The starting design is a nanobody modelled against PurS, a subunit of phosphoribosylformylglycinamidine synthase from Actinomycetota.

Starting nanobody: EVQLVESGGGLVQPGGSLRLSCAASGRNADFQIMAWYRQAPGKGRELVAGITYGGRTLYADSVKGRFTISRDNAKNTLYLQMNSLRPEDTAVYYCVADYEFRMNSGTLRISPYAYWGQGTLVTVSS

Target: MPTILVEVMPKAELLDPQGKAVSGALTRLGKSEFTDVRIGKRFELTVDGPITDAIRADVQHIADEILSNSVIEDVVAITYPEAE

Here is the predicted structure of the unmutated complex.
Amino acid sequence: MPTILVEVMPKAELLDPQGKAVSGALTRLGKSEFTDVRIGKRFELTVDGPITDAIRADVQHIADEILSNSVIEDVVAITYPEAE
Amino acid sequence: EVQLVESGGGLVQPGGSLRLSCAASGRNADFQIMAWYRQAPGKGRELVAGITYGGRTLYADSVKGRFTISRDNAKNTLYLQMNSLRPEDTAVYYCVADYEFRMNSGTLRISPYAYWGQGTLVTVSS
């Protein structure tokens, strides 16, 4: 069953408190070379059957309207499995 | 079958403006990513700008502030407004579209199966 990957990140201009917490932890461990950390979501959409043109259109709708909040997040990657 | 047709290229003086268009036709022309690439004589192709279906944009540093990418999803048409043109902007400009992509803070990756137009020539000279 093919799997489609969708990745969503907070908009670059917005605060990411979880990323800041990780950056703080890295600094406390002496890893100050890492100047920023940002955290997003990866969605793995499993499809029963081949990826049709209709499924590709559905993924566009799902990514922009369901998987992300367009006010605070961006879709930054969509990856389809290779054919066959 | 998908086809991408560029238009709007031509000869323009330095400091001038041009607007490129790319009409996507065929089944499933709702691409997740559309972009402009260019190839100057004797050089490789380089990214100019990209725009996702949701409107996230990316620009090459060399064109930031001068070029504006946009798309009309209802018409499946991609645009590039080029202002303050310079001789180094002379190139063949290609429309590119793909169902998959990865966009980081400065890079765009498209698949080997992306659709490419035939290109439109932009010449900037006095």

All structures here are computer models, and their effects on binding are predicted, not measured. Numbering runs sequentially along each chain, without an antibody scheme.

The nanobody's CDR3 lies along a target strand, where binder Phe101 and Met103 form backbone hydrogen bonds with Ile78 and Val76. Binder Arg102 and Arg56 make salt bridges with target Glu7 and Asp74, while CDR1 sits beside a helix. Each round mutates the best design so far, called the parent.

## Round 1: F101Y

What happens when F101Y adds a hydroxyl to this CDR3 ring?

Prediction: Binding is expected to weaken. Phe101 rests against target Val75, Val76, Ala77 and Ile78, whereas the tyrosine variant cannot be placed reliably. A polar group may suit this hydrophobic patch poorly.

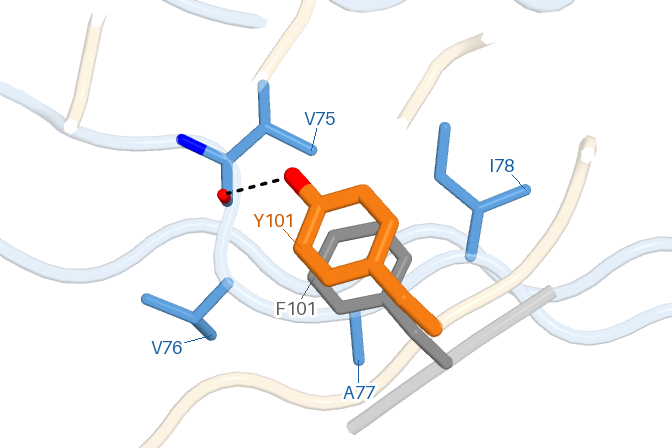
F101Y, with the old side chain gray, the new one orange, and target Val75 through Ile78 blue. Only one of the repeated predictions is pictured each time, with dashes for its possible hydrogen bonds; the text goes by what most predictions agree on, which may be fewer bonds.

## Round 2: N28S

How does the smaller side chain of N28S fare in CDR1?

Prediction: Predicted binding is reduced. Asn28 touches target Asp53, which serine may be too short to reach, though the variant's pose is too uncertain to tell.

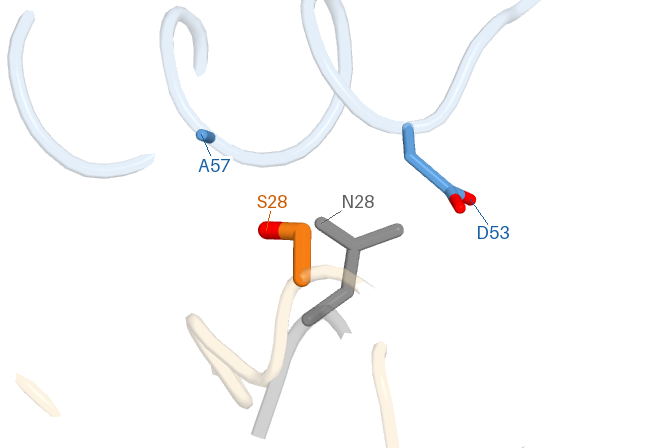
N28S beside target Asp53 and Ala57.

## Round 3: R102I

What if R102I trades a CDR3 charge for a branched hydrocarbon?

Prediction: The mutation is predicted to weaken binding. Arg102 pairs with target Glu7 and leans on Ala77. Isoleucine cannot form that salt bridge, which may be why no dependable pose emerges.

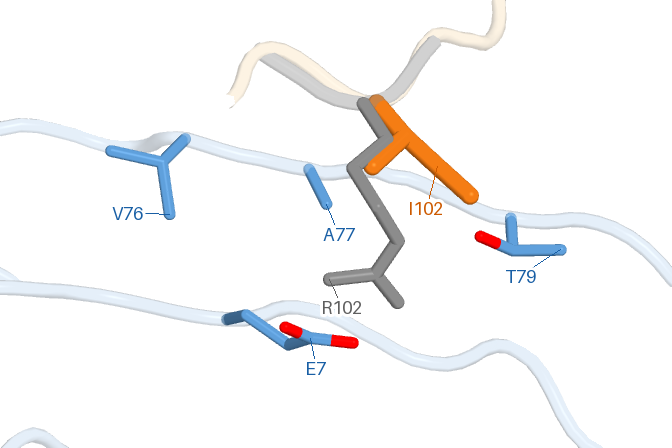
R102I near target Glu7 and Ala77.

## Round 4: T52I

Does it matter if T52I makes CDR2 more hydrophobic?

Prediction: Predicted binding is essentially unchanged, so the parent stays. Both side chains only graze target Val75, probably too lightly to matter much. Nearby, binder Arg56 exchanges its Val76 contact for a hydrogen bond to the Val75 backbone.

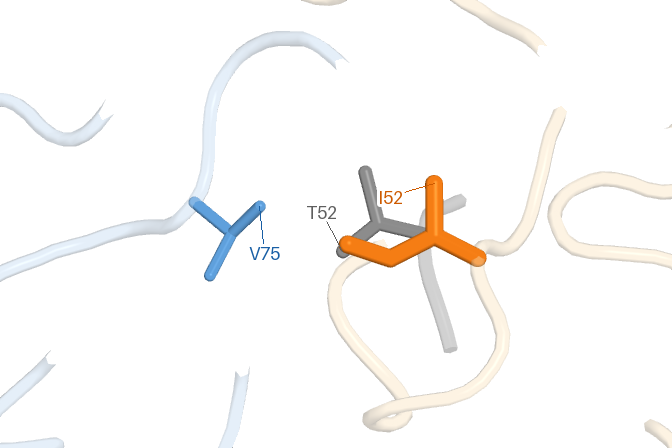
T52I next to target Val75.

## Round 5: R102N

What does a polar, neutral side chain do in R102N?

Prediction: Predicted binding is sharply reduced, and the variant has no trustworthy pose. Asparagine can hydrogen-bond, but it lacks the length and charge with which arginine engages target Glu7, so polarity alone seems insufficient.

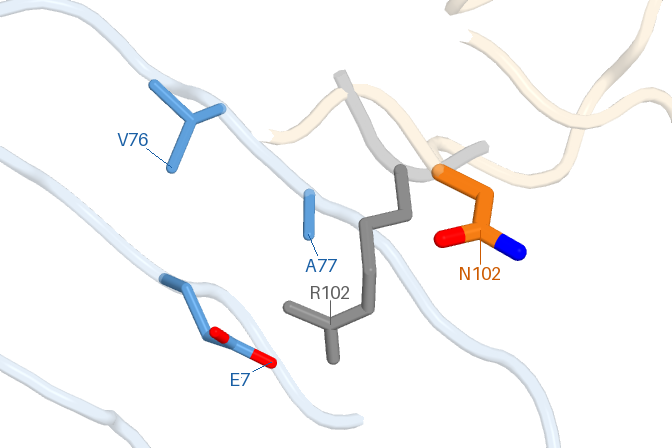
R102N overlaid on the parent's pose, near target Glu7 and Ala77.

## Round 6: F101H

How does the smaller ring of F101H compare?

Prediction: It is predicted to weaken binding greatly, leaving the pose unresolved. Like tyrosine, histidine is more polar than phenylalanine, suggesting that the target patch from Val75 to Ile78 prefers a nonpolar ring.

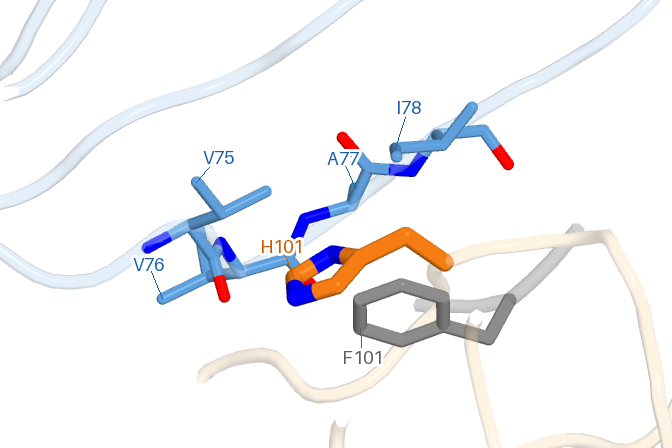
F101H overlaid on the parent's pose, by target Val75 through Ile78.

## Round 7: Q32L

What follows when Q32L replaces a CDR1 amide with a hydrocarbon?

Prediction: Predicted binding is greatly improved, and this variant becomes the parent. Gln32 lies against target Gln60 and Ile78. Leu32 contacts Gln60 and Val75, and its backbone hydrogen-bonds to Gln60.

Other hydrogen bonds appear too: from the binder's Gly54 and Tyr99 backbones to target Lys11 and Gln60, and from binder Arg56 to the Pro10 backbone, although that arginine loses its packing against Asp74. Leucine plausibly fits the nonpolar surface between helix and strand, letting all three loops settle.

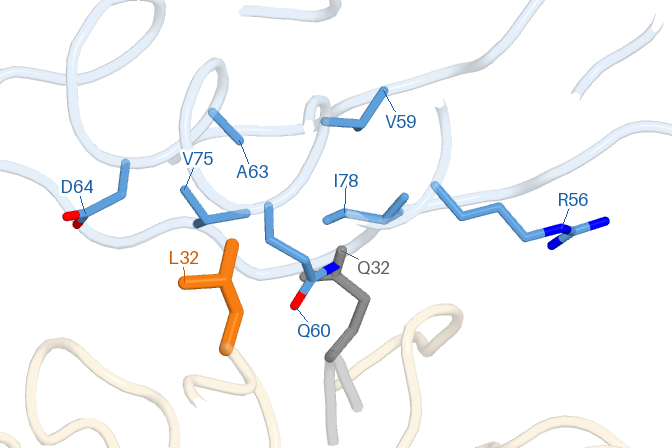
Q32L among target Gln60, Asp64, Val75 and Ile78.

## Round 8: Y99R

What comes of putting a positive charge in CDR3 with Y99R?

Prediction: Binding is predicted to weaken. Arg99 still touches target Arg56 and Gln60 but loses the backbone hydrogen bond to Gln60, and binder Leu32 and Gly54 lose their hydrogen bonds as well. Repulsion from the target arginine may unsettle the loops.

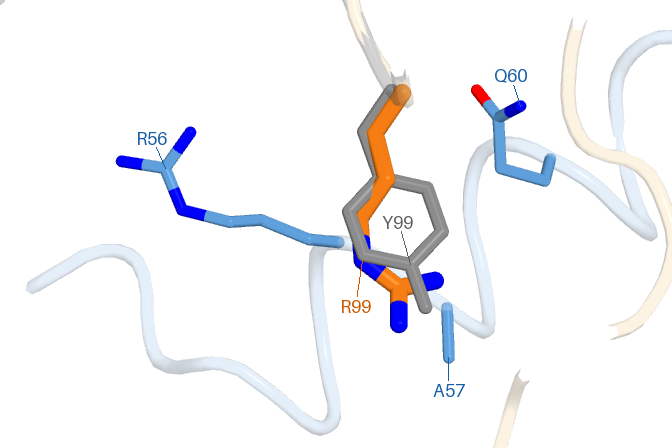
Y99R facing target Arg56, Ala57 and Gln60.

## Round 9: F31W

How does CDR1 respond to the larger ring of F31W?

Prediction: Predicted binding falls steeply. Phe31 only brushes target Gln60, while Trp31 presses against Arg56, Ala57 and Gln60 on the target helix. The nanobody shifts: its Tyr53 gains target His61, but Leu32 loses both Gln60 and Val75. The added bulk appears to displace contacts worth more than those it creates.

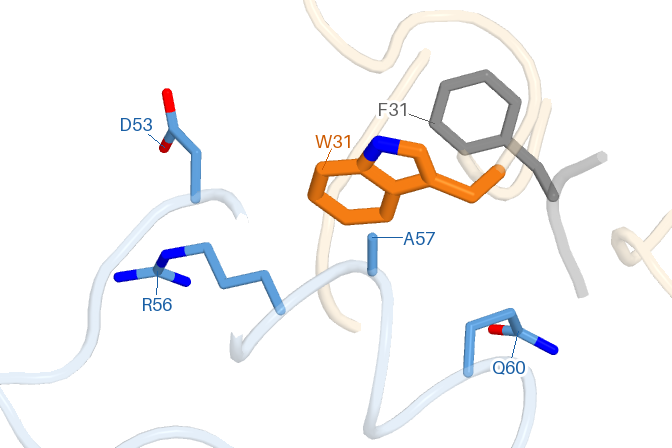
F31W alongside target Arg56, Ala57 and Gln60.

## Round 10: Y113D

What is the effect of Y113D, which swaps a CDR3 ring for an acid?

Prediction: This is predicted to weaken binding severely, and no reliable pose is found. Tyr113 has no lasting contact with the target, so contacts do not explain the result. It may support the loop's shape.

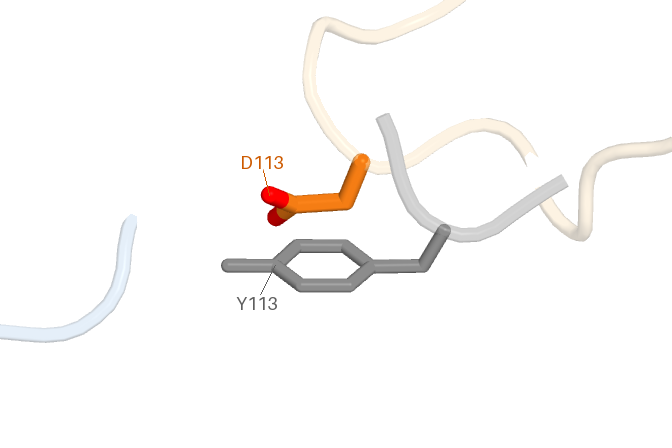
Y113D, with no target residue close enough to show.

## Round 11: E100D

What changes when E100D shortens a CDR3 acid by one carbon?

Prediction: The mutation is predicted to strengthen binding and joins Q32L in the parent. Glu100 touches target Thr79 and Tyr80. Asp100 keeps only Tyr80, while binder Arg109 gains a hydrogen bond to Thr79. The shorter side chain may leave room for that arginine.

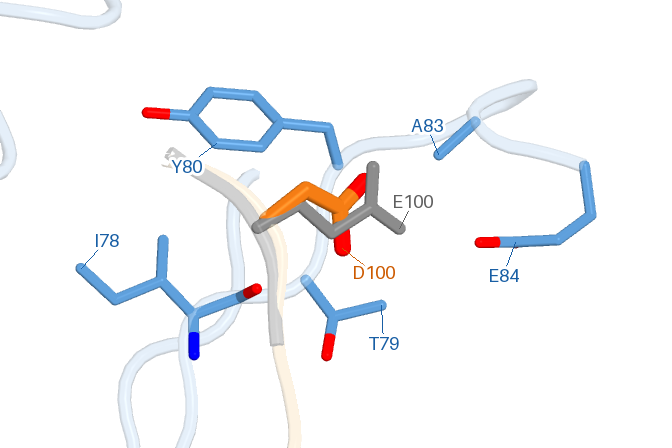
E100D beside target Thr79 and Tyr80.

## Round 12: R102L

How does leucine serve in CDR3, with R102L?

Prediction: Predicted binding is much reduced, with no convincing placement on the target. Leucine could in principle cover target Ala77 as arginine does, but it offers Glu7 no opposite charge, which is the likely cost.

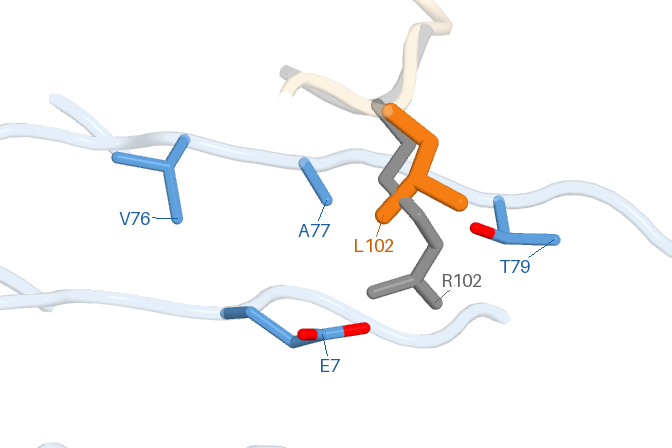
R102L overlaid on the parent's pose, near target Glu7 and Ala77.

## Round 13: R102Y

What about an aromatic side chain there, with R102Y?

Prediction: A large loss of binding is predicted, and the pose is again uncertain. Tyrosine has length and a hydroxyl, yet cannot make a salt bridge with target Glu7. All four neutral replacements fare worse, pointing to a need for charge.

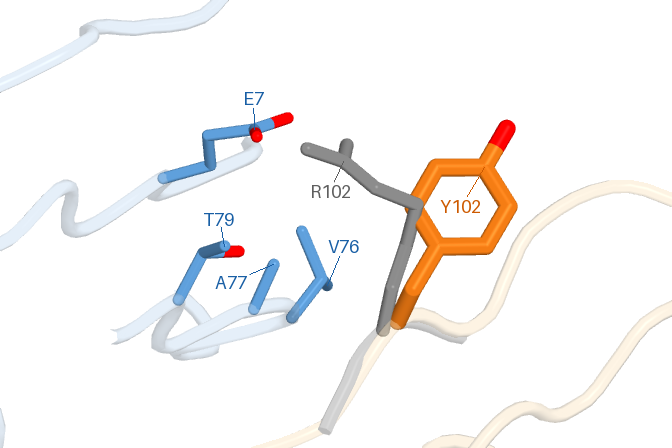
R102Y overlaid on the parent's pose, near target Glu7, Ala77 and Thr79.

## Round 14: R56L

What happens when R56L places leucine in the binder's CDR2?

Prediction: Predicted binding is reduced. Binder Arg56 forms a salt bridge with target Asp74, hydrogen-bonds to the Pro10 backbone and touches Val76. Leu56 merely rests against Asp74, and hydrogen bonds from binder Gly54, Tyr99 and Arg109 disappear. New contacts elsewhere, such as Leu32 with target Ile78, apparently do not compensate.

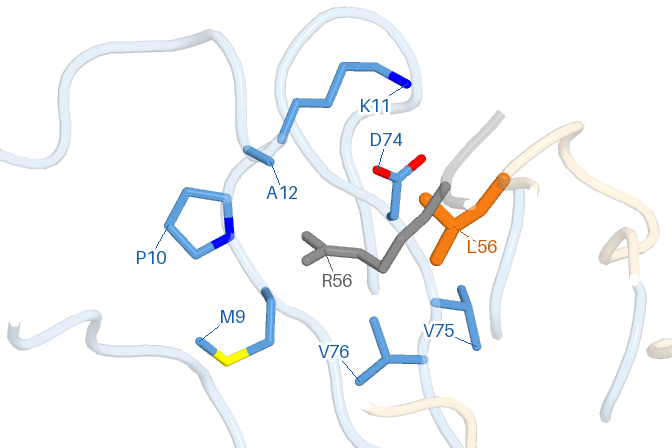
R56L among target Pro10, Asp74 and Val76.

## Round 15: R56K

How does R56K, with a different positive group, compare?

Prediction: It is predicted to weaken binding markedly, and the model settles on no firm pose. Lysine's single amine may be unable to span target Asp74 and Pro10 as arginine's broad guanidinium does. The contacts do not explain why it fares worse than leucine.

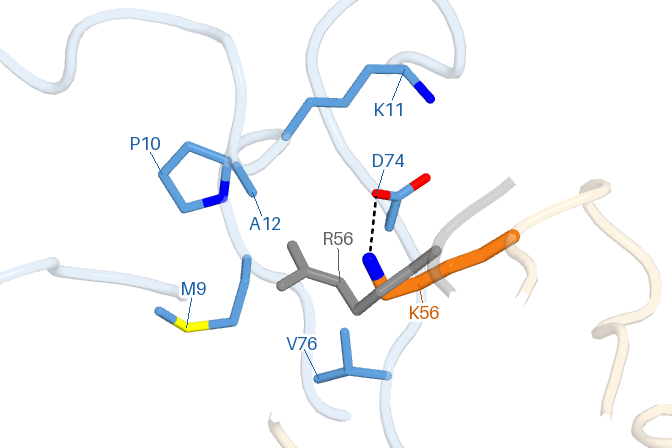
R56K near target Pro10, Lys11 and Asp74.

## Round 16: R109K

What does the same exchange do in CDR3, as R109K?

Prediction: Computed binding is reduced. Arg109 hydrogen-bonds to target Thr79, whereas Lys109 makes no persistent contact, perhaps because its reach is shorter.

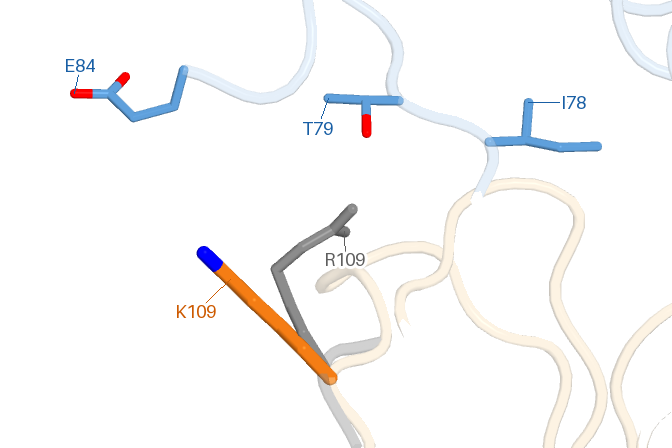
R109K near target Thr79 and Glu84.

## Round 17: L32Q

With Asp100 in place, what does restoring glutamine through L32Q do?

Prediction: The reversal is predicted to weaken binding greatly. Gln32 regains target Ile78 and hydrogen-bonds to the backbone of target Arg56, but gives up Asp64, Val75 and the backbone bond to Gln60. CDR2 also loses its hydrogen bonds to target Pro10 and Lys11. This mirrors round 7 and suggests that leucine helps seat the neighbouring loop.

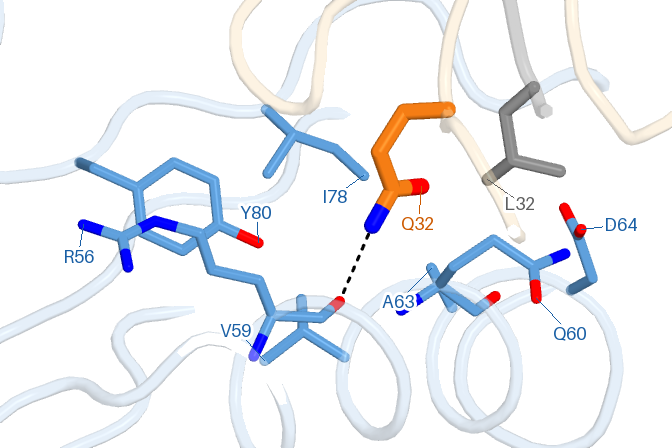
L32Q among target Arg56, Gln60, Asp64 and Ile78.

## Round 18: S111Y

What if S111Y puts a large ring in place of a small CDR3 side chain?

Prediction: Predicted binding is strongly reduced. Neither residue stays in contact with the target, but binder Arg109 loses its hydrogen bond to Thr79. The ring may disturb the loop, though that lost bond hardly explains so large an effect.

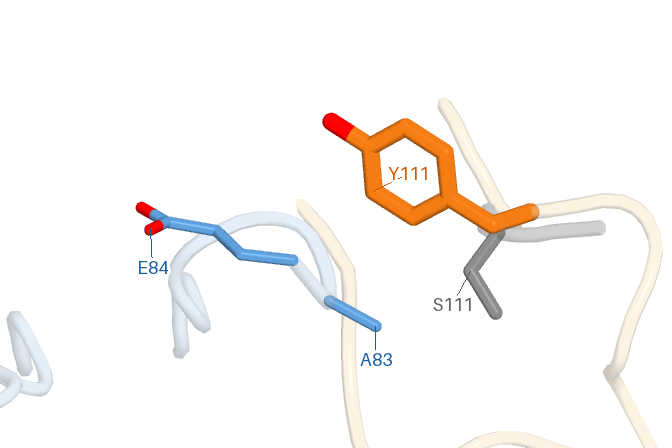
S111Y with target Ala83 and Glu84.

## The resulting design

The best design overall carries Q32L and E100D. Its predicted binding is greatly improved over the start, and its interface is modelled with moderate confidence.

Final nanobody: EVQLVESGGGLVQPGGSLRLSCAASGRNADFLIMAWYRQAPGKGRELVAGITYGGRTLYADSVKGRFTISRDNAKNTLYLQMNSLRPEDTAVYYCVADYDFRMNSGTLRISPYAYWGQGTLVTVSS

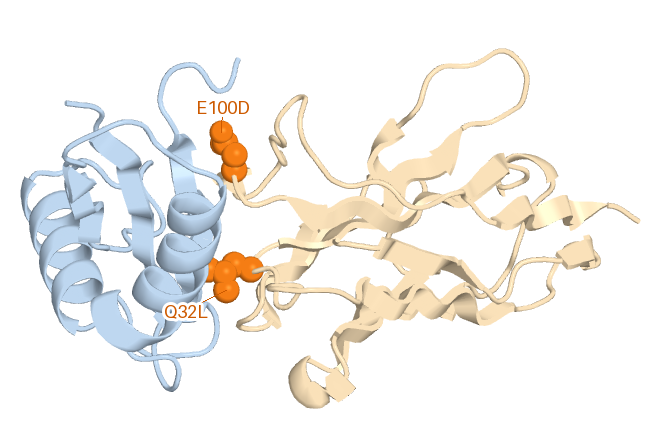
The final complex, with the target pale blue, the binder pale orange, and the Q32L and E100D side chains as orange spheres.

The predictions favor a binder whose CDR3 pairs backbone to backbone with the target strand, with nonpolar Phe101 covering target Val75 through Ile78. They also favor hydrophobic leucine at binder position 32, between helix and strand, a short acid at 100, and asparagine over serine at 28. Around this core, arginines appear to carry the polar contacts: binder Arg102 to Glu7, Arg56 to Asp74 and Pro10, and Arg109 to Thr79.

The models argue against polar rings at binder position 101, neutral residues at 102, lysine in place of arginine at 56 or 109, arginine at 99, and extra bulk at 31. They also favor keeping binder Ser111 and Tyr113, which seem to matter even without steadily touching the target.